Client: The target is a resolvase/invertase-type recombinase catalytic domain-containing protein from an unclassified Streptomyces.

Target sequence: MSLQRRSTLQRPDGLEALRYEHIAAITASVAGSGRLVRLAPYVLASTGEERRADLALITRHVIAAGMEVTSVSFADTGQPLPIRERSGWRAACQHAKQGFAHGIVAIARPAITTDPREYEAVLTDLFTHRLFLVFLPTEDDSGW

Starting binder: NLSPQQQERKEVVKQLNKFLKANKKELKKAQKKLKTAKGKDARALRRAIDIYKFIIALLKIQIKGAQ

Co-folded model of the target and the binder:
């Protein structure tokens, strides 16, 4: 039997394992310095109503986890552009790189990009600046 | 006699433990309700349980890092 198994021992995505390692390392470091983790919310939404709903959901979960949200939130509304062309995403990253947040939080990976190469570049850039990316939990982890 | 930095870490741990206890309590409540839930109520409880487990895991990482 190989070392890889489908259940709990199998790594579903090497980039997801990396993302979890970034979250763990950075959140532990921030808490070790006597500070609460602060997250910049980012939303990709079709409408203003969806944007407001997603921001509220993100804020509720962040606060429940003992973390803070930045005073400014970030969004791109309407038809999704490639990640490099999104002004809201750029603003979120700039805000965090300036030291106002330890990471960025979004609903799910598709709010960032569905292109694996773009996704790897996003994760690499954030971690280079000691920033992490976190998503809210989904049903996908609850037993397909 | 703790330094200001050590005092800040102690206060962060205290606050994080409060959140941890509250989320563990809600997790237990949701798991108990799931035993008799059906249909969309069961699906909603499974989603809530996944959220609580994620939050608890993240709180534990932070507490460990601050100690």
């Amino acid at each position: 039997m190989s070392l890889q198994r489908r259940s709990t021992l199998q790594r579903p995505d090497g980039l997801e394992a990396l993302r979890y390692e970034h979250i763990a390392a950075i959140t532990a470091s921030v808490a070790g310095s006597g500070r609460l983790v602060r997250l910049a919310p980012y939303v990709l939404a079709s409408t203003g109503e969806e944007r407001r709903a997603d921001l509220a959901l993100i804020t509720r979960h962040v606060i429940a986890a003992g973390m803070e949200v930045t005073s400014v939130s970030f969004a791109d509304t309407g038809q999704p552009l490639p990640i490099r062309e999104r002004s809201g995403w750029r603003a979120a990253c700039q805000h965090a790189k300036q030291g106002f947040a330890h990471g960025i939080v979004a609903i799910a990976r598709p709010a960032i990009t569905t292109d694996p190469r773009e996704y790897e570049a996003v994760l690499t850039d954030l971690f280079t600046h000691r920033l992490f990316l976190v998503f809210l939990p989904t049903e996908d982890d609850s037993g397909w | 006699n703790l330094s200001p930095q050590q005092q800040e870490r102690k206060e962060v741990v205290k606050q994080l433990n409060k959140f941890l206890k509250a989320n563990k309590k809600e997790l237990k409540k949701a798991q108990k309700k799931l035993k008799t839930a059906k249909g969309k109520d069961a699906r909603a409880l499974r989603r809530a349980i996944d959220i609580y487990k994620f939050i608890i895991a993240l709180l534990k990482i932070q507490i460990k890092g601050a100690q």

Consultant: All structures and outcomes here are computed from models of the binding interface, not measured.

Client: What does p.Glu8Pro do to the binder?

Consultant: Glu8, in the binder's first helix, only grazes target Ser33 and Gly34. The change is predicted to be harmless, and the starting design remains the baseline, the best so far against which each design is compared. Pro8 makes no steady target contact, and the binder shifts position. Proline often strains helices, but there was probably little contact to lose here.

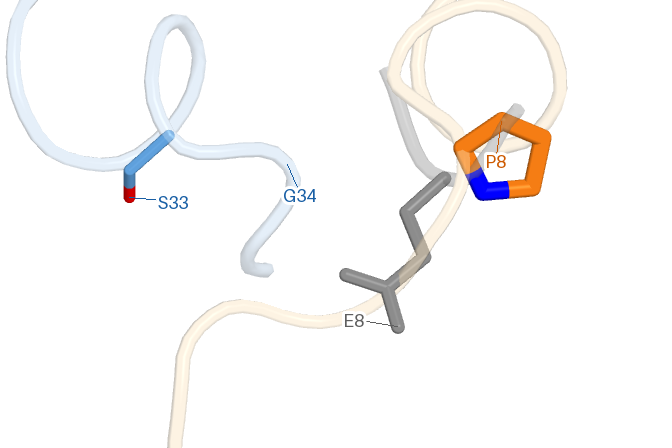
The p.Glu8Pro change beside target Ser33 and Gly34, with the old side chain gray, the new one orange and target residues blue. In every panel, a dashed line is a polar contact in that particular model; the text counts only contacts that most of the models share.

Client: And p.Gln62Asp?

Consultant: Gln62, in the binder's second helix, rests against target Thr27. Predicted affinity is much lower, so glutamine stays. The binder cannot be placed reliably, leaving its new contacts unknown. Aspartate is shorter and negatively charged, and either difference could matter.

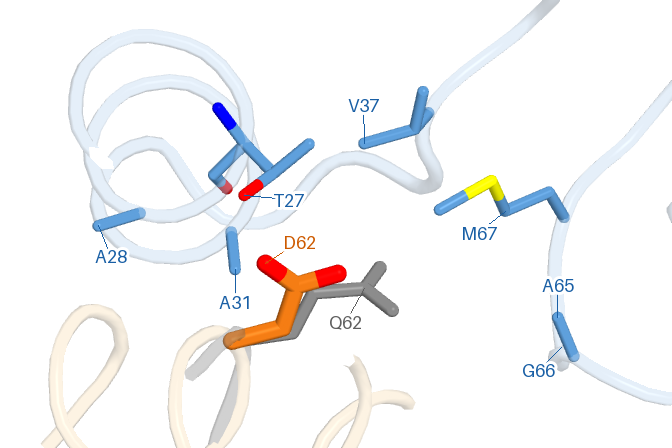
The p.Gln62Asp change, overlaid on the baseline pose, near target Thr27, Ala65 and Met67.

Client: What about p.Ile51Gln together with p.Gly65Phe?

Consultant: Both lie in the second helix, where Ile51 sits against target His61 and Pro137, and Gly65 skims target Ala28 and Gly32. The pair is predicted to be very harmful and is dropped. No dependable binding arrangement emerges. One change makes a nonpolar contact polar and the other adds bulk, but this design cannot separate their effects.

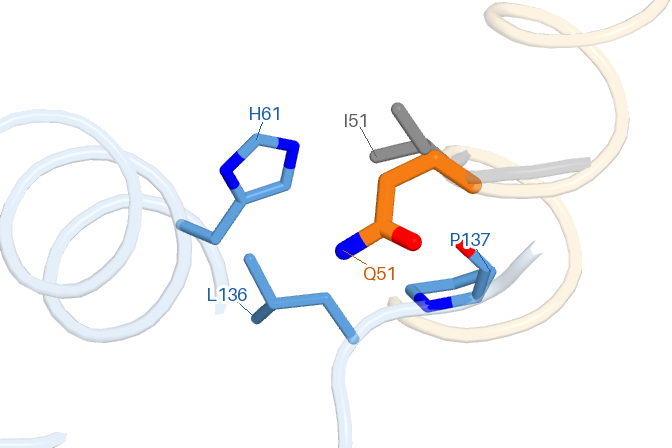
The p.Ile51Gln change, overlaid on the baseline pose, with target His61, Leu136 and Pro137.

Client: How does p.Gly65Phe fare alone?

Consultant: This replaces just the glycine facing target Ala28 and Gly32. Predicted affinity is again far lower, and the baseline stands. The binder's placement is uncertain, but a ring may simply not fit so close to the target helix. Since this change does severe damage alone, the effect of p.Ile51Gln remains unknown.

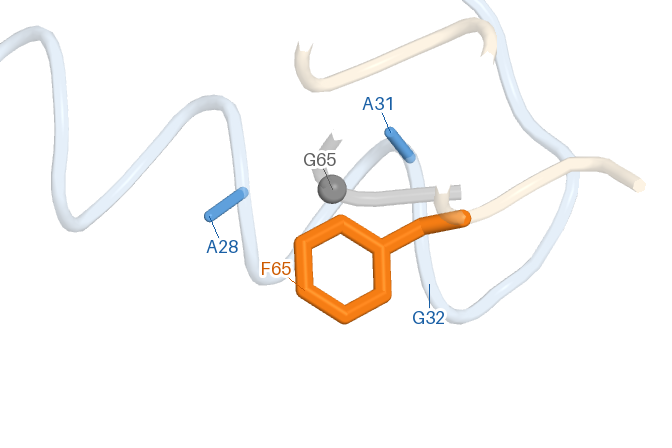
The p.Gly65Phe change with target Ala28, Ala31 and Gly32.

Client: What about a smaller, polar residue there, p.Gly65Asn?

Consultant: Giving up the same glycine, with its faint contact to target Ala28 and Gly32, is predicted to be very harmful here too, so Gly65 stays. The model offers no trustworthy complex. With polar and aromatic replacements faring alike, lack of space is a likelier cause than polarity.

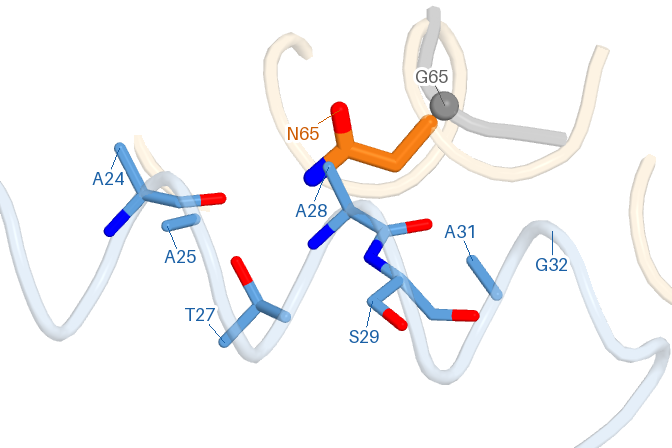
The p.Gly65Asn change, overlaid on the baseline pose, near target Ala28, Ala31 and Gly32.

Client: Back in the first helix, what does p.Glu8Ile do?

Consultant: Glu8 has only a light touch on target Ser33 and Gly34. With isoleucine, predicted affinity is much lower, and the change is set aside. The binder has no reliable position. The contacts do not explain this, especially as proline was tolerated.

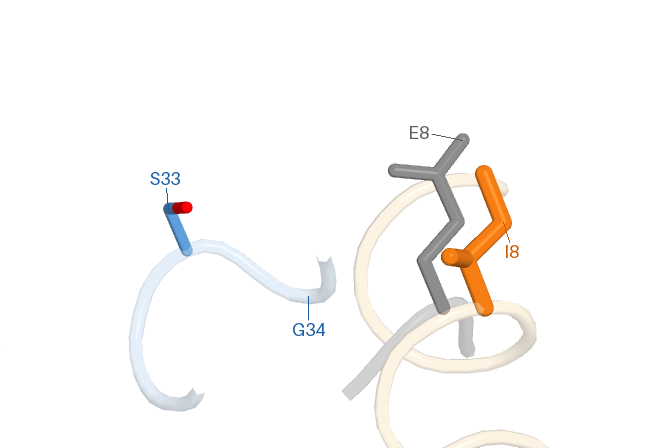
The p.Glu8Ile change beside target Ser33 and Gly34.

Client: How about p.Gln62Ser?

Consultant: Binder Gln62 leans on target Thr27. Serine is predicted to be strongly harmful and is not kept. Its contacts cannot be assigned with confidence. Because serine is uncharged, charge cannot explain both losses at this position; serine and aspartate may each lack the necessary reach.

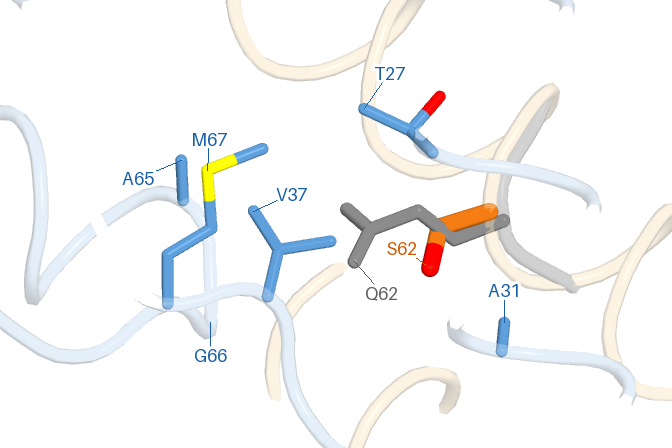
The p.Gln62Ser change, overlaid on the baseline pose, near target Thr27, Ala65 and Met67.

Client: What happens with p.Ile51Lys?

Consultant: Binder Ile51 nestles against the rings of target His61 and Pro137. Predicted affinity falls far below the baseline, which keeps its isoleucine. No convincing bound structure results. Lysine's charged tip prefers water, and its flexible chain is probably a poor substitute for compact, nonpolar packing.

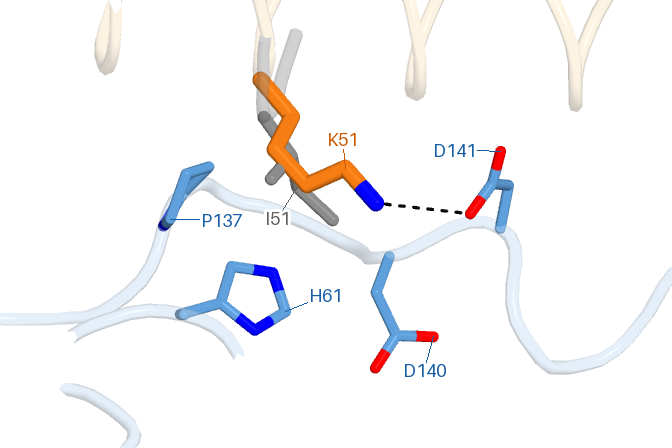
The p.Ile51Lys change with target His61, Pro137, Asp140 and Asp141.

Client: And p.Leu58Trp?

Consultant: Leu58, in the second helix, meets target Met67. The change is predicted to be very harmful, so leucine is retained. Where this binder would sit is unclear. Both residues are hydrophobic, which suggests that tryptophan's broad, rigid rings are too large for the space.

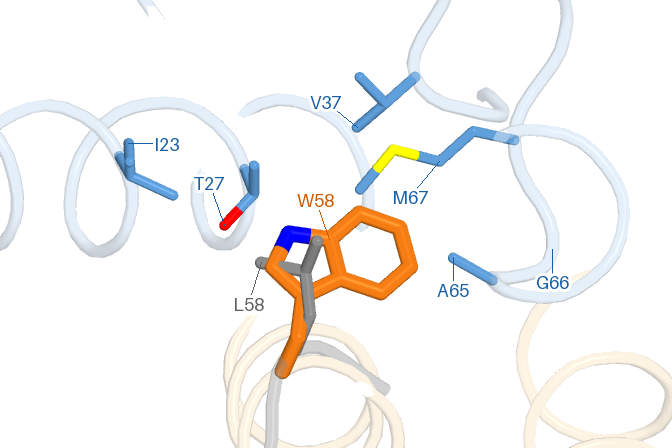
The p.Leu58Trp change, overlaid on the baseline pose, among target Ile23, Thr27, Val37 and Met67.

Client: What about combining p.Leu16Phe and p.Phe54Tyr?

Consultant: Leu16, in the first helix, brushes target Leu36 and Gly66, while Phe54, in the second, lies against target Val134 and Pro137. Predicted affinity is lower, and neither change is carried forward. The modelled complex is too uncertain to show new contacts. Extra bulk at binder position 16 or a hydroxyl in a nonpolar contact at 54 could be responsible, or both.

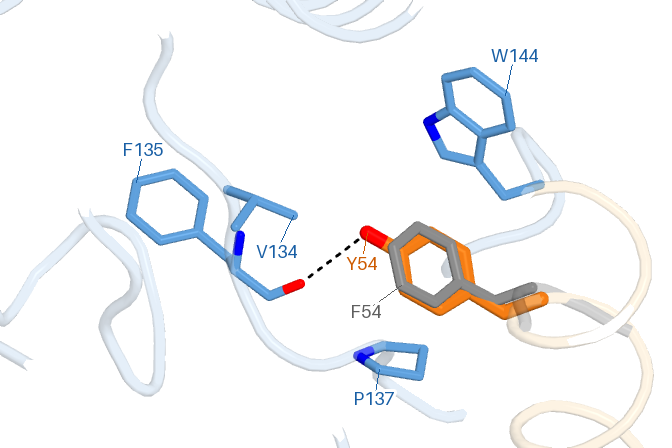
The p.Phe54Tyr change with target Val134, Phe135, Pro137 and Trp144.

Client: How does p.Arg9Lys compare?

Consultant: Arg9, in the first helix, lies against target Gly32. Lysine is predicted to be harmful, so arginine stays. Lys9 touches the same glycine and keeps the positive charge, so the contacts give no clear explanation. Arginine's longer reach and flat end may cover that surface better.

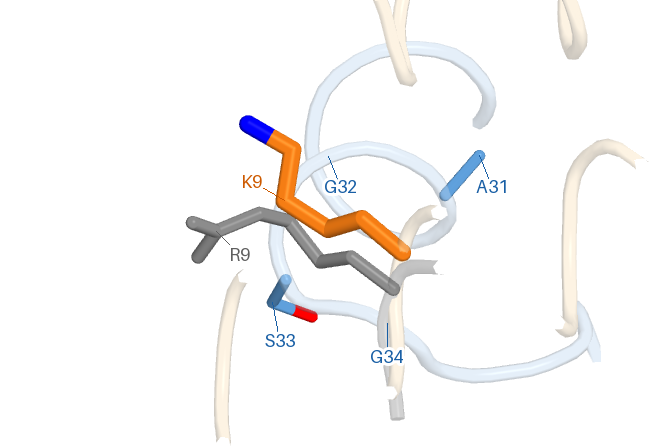
The p.Arg9Lys change near target Ala31, Gly32, Ser33 and Gly34.

Client: What does p.Gln62Glu do?

Consultant: It swaps the glutamine on target Thr27 for a residue of nearly identical shape. Predicted affinity is much lower, leaving the baseline unchanged. No binding position is well supported. Length alone is apparently insufficient: all the replacements so far also lose the neutral amide, which can donate a hydrogen bond as charged glutamate cannot.

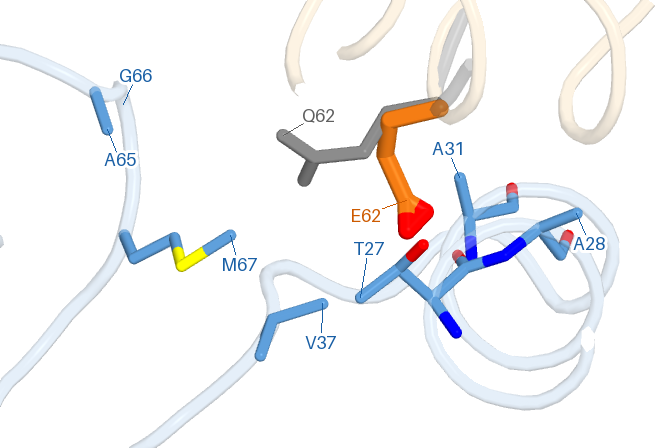
The p.Gln62Glu change, overlaid on the baseline pose, near target Thr27, Ala65 and Met67.

Client: What about p.Glu8Arg with p.Gln15Ile?

Consultant: Both first-helix residues make only glancing contact, Glu8 with target Ser33 and Gly34, and Gln15 with target Leu36. The pair is predicted to be helpful and becomes the baseline. Arg8 now packs against target Gly34 and Ile15 against target Leu36, while binder Val12 gains contact with target Ala31. A long side chain reaching the loop and a nonpolar partner for its leucine could both contribute, but neither is tested alone.

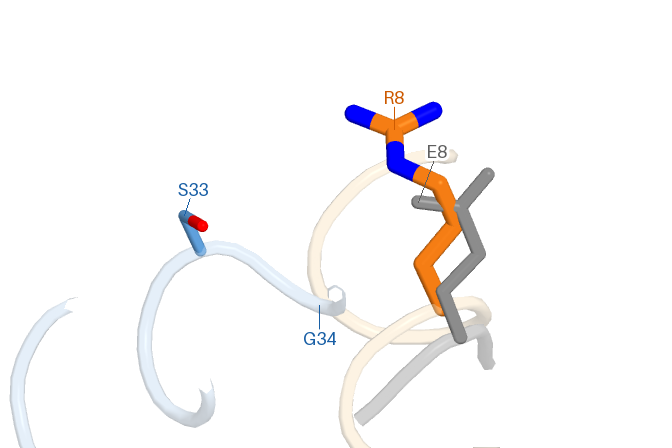
The p.Glu8Arg change beside target Ser33 and Gly34.

Client: On that baseline, what does p.Arg47Asp do?

Consultant: Arg47, in the second helix, forms a salt bridge with target Glu139 in the starting design, but here only skirts target Pro137 and Glu139. Aspartate is predicted to be very harmful and is rejected. The binder's placement becomes unreliable. Repulsion from the acidic loop carrying target Glu139 and Asp140 is a plausible cause, since charges interact without close packing.

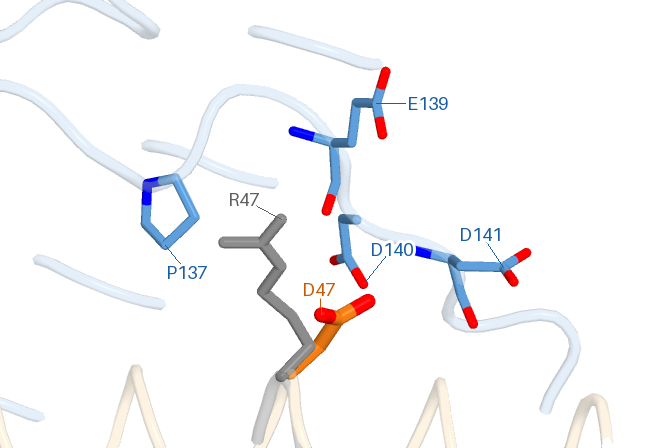
The p.Arg47Asp change, overlaid on the baseline pose, with target Pro137, Glu139, Asp140 and Asp141.

Client: And p.Phe19His?

Consultant: Phe19, in the first helix, covers target Ala64 and Gly66. Predicted affinity is higher with histidine, which joins the baseline. His19 hydrogen-bonds to the backbone of target Ile63 and packs against that residue and target Gly66. Elsewhere, binder Gln62 gains a hydrogen bond to the backbone of target Ala65, binder Leu16 settles on target Gly66, and binder Val12 trades target Ala31 for Leu36. The end of a helix exposes backbone carbonyls, so this part of the target may suit a ring that can also donate a hydrogen bond.

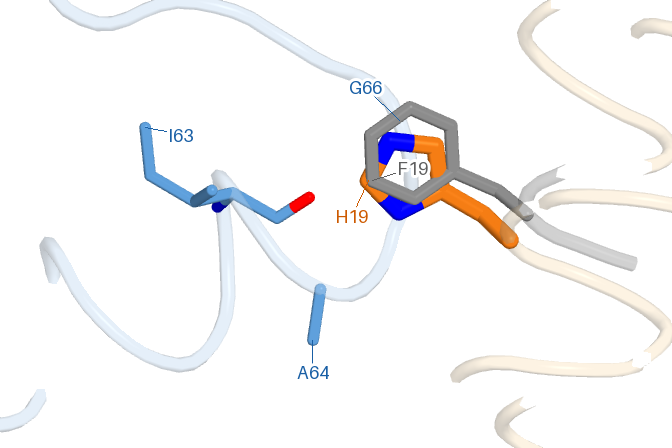
The p.Phe19His change with target Ile63, Ala64 and Gly66.

Client: How does p.Ile51Met fare?

Consultant: Binder Ile51 still spans target His61 and Pro137. Methionine lowers predicted affinity, so isoleucine remains. Met51 keeps only the histidine contact, and binder Gln62 loses both its hydrogen bond to target Ala65 and its packing against target Met67. Taken with the lysine result, this suggests that the site prefers a compact, branched shape as well as nonpolar character.

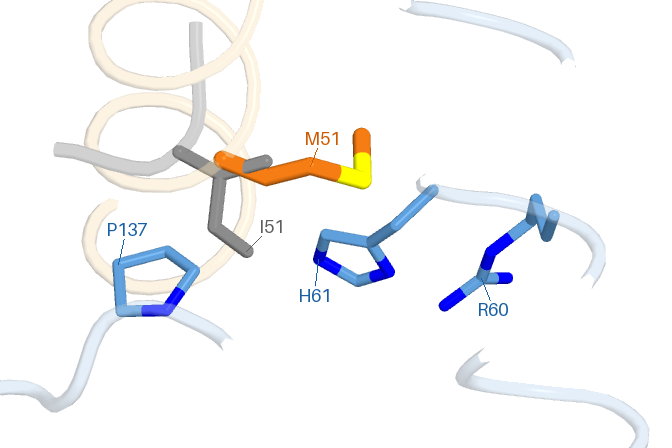
The p.Ile51Met change near target Arg60, His61 and Pro137.

Client: What about p.His19Ser together with p.Gly65Val?

Consultant: Binder His19 bonds to the backbone of target Ile63 and packs there and on target Gly66; binder Gly65 just reaches target Ala28, Ala31 and Gly32. The combination is predicted to be very harmful and is dropped. The binder shifts, with Ser19 hydrogen-bonding to the backbone of target Ala64 and Gly66, and Val65 pressing on target Gly32.

Binder Arg8 and Val12 lose target Gly34. Binder Arg9 moves its packing onto that residue and hydrogen-bonds to the backbone of target Gly32, while binder Leu16 picks up target Leu36. New contacts, then, need not mean a better design. Crowding by valine would fit the other replacements of binder Gly65, though losing the histidine ring may also matter.

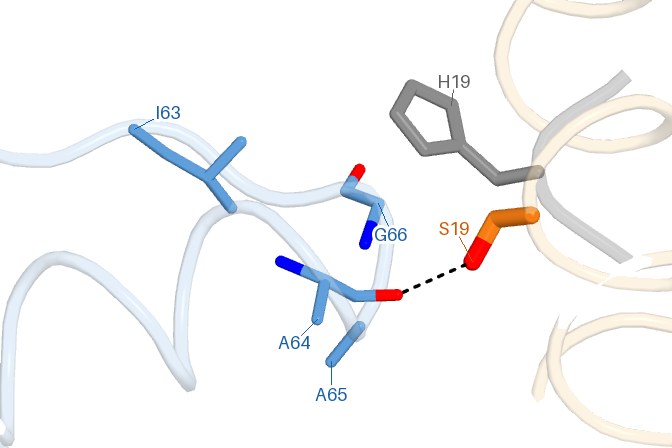
The p.His19Ser change with target Ile63, Ala64, Ala65 and Gly66.

Client: What does p.Asp50Ile do?

Consultant: Asp50, in the second helix, makes marginal contact with target Pro137. Isoleucine is predicted to be helpful and enters the baseline. Ile50 lies along target Pro137, Thr138, Glu139 and Asp140. Binder Phe54 and Ala57 gain contact with target Trp144, and binder Val12 regains target Ala31, although binder Arg47 and Gln62 lose their packing on target Glu139 and Met67, respectively. The change probably removes a repelling charge and gives the acidic loop a surface to rest on.

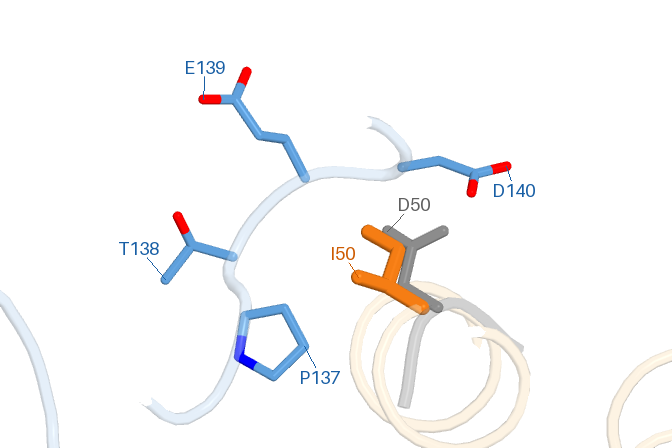
The p.Asp50Ile change alongside target Pro137, Thr138, Glu139 and Asp140.

Client: And p.His19Ile?

Consultant: Binder His19 touches target Ile63 and Gly66 and hydrogen-bonds to the former's backbone. Predicted affinity is lower with isoleucine, so histidine stays. Ile19 only grazes target Ala64 and Gly66, and binder Val12, Ile15 and Ile50 lose contact with target Ala31, Leu36 and Asp140, respectively. Isoleucine's side chain has neither a ring nor a hydrogen-bond donor, which may loosen the fit more widely.

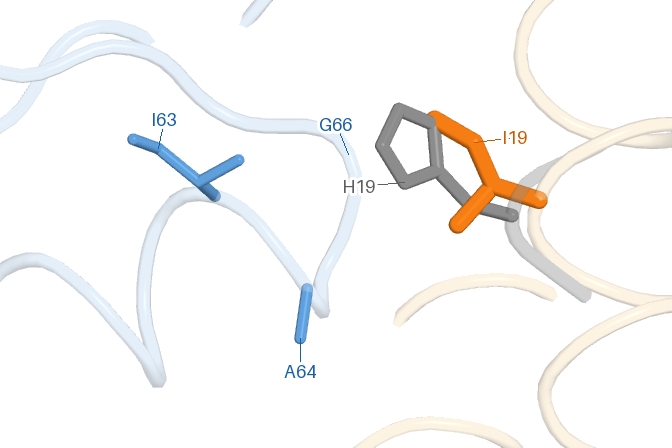
The p.His19Ile change with target Ile63, Ala64 and Gly66.

Client: Which design is best overall?

Consultant: The one carrying p.Glu8Arg, p.Gln15Ile, p.Phe19His and p.Asp50Ile. Its predicted affinity is much higher than the starting binder's, and its interface is modelled with confidence.

Final binder: NLSPQQQRRKEVVKILNKHLKANKKELKKAQKKLKTAKGKDARALRRAIIIYKFIIALLKIQIKGAQ

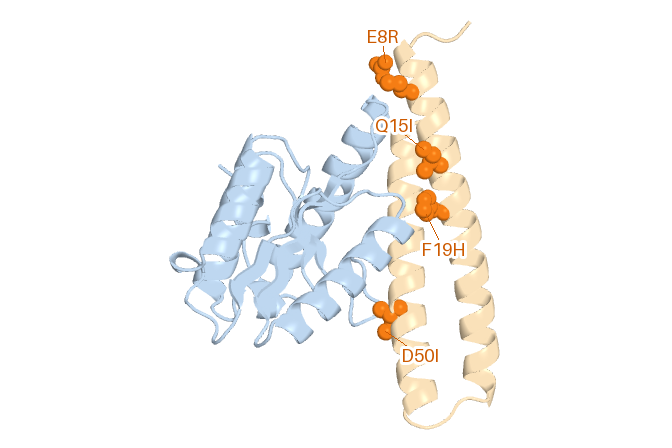
The whole final complex, with the target pale blue, the binder pale orange and side chains that differ from the start as orange spheres.

Client: So what does this target want from a binder?

Consultant: On the binder's first helix, the predictions favor arginines at 8 and 9 against target Gly34 and Gly32, and nonpolar Val12 and Ile15 against target Leu36, though Arg8 and Ile15 are supported only as a pair. Position 19 does best with histidine, which both packs and bonds to the backbone of target Ile63. Binder Gln5 and Asn23, never varied, add further hydrogen bonds to the target backbone.

On the second helix, they favor branched, nonpolar residues at 50 and 51 around target Pro137, leucine at 58 against target Met67, glutamine's neutral amide at 62 by target Thr27 and Ala65, and glycine at 65. In the final model, binder Phe54, Ala57, Leu58 and Ile61 gather around target Trp144, binder Ile55 and Leu59 cover target Ala65, and binder Lys53 forms a salt bridge with target Asp140.

The predictions argue against acidic residues at binder positions 47, 50 and 62, a shorter side chain at 62, lysine or methionine at 51, and added bulk at 58 or 65. Isoleucine at 8 or 19 and lysine at 9 are also disfavored. Light contact is no guarantee that a position is free to change: binder position 50 has room to improve, while 65 appears to have no room for a side chain.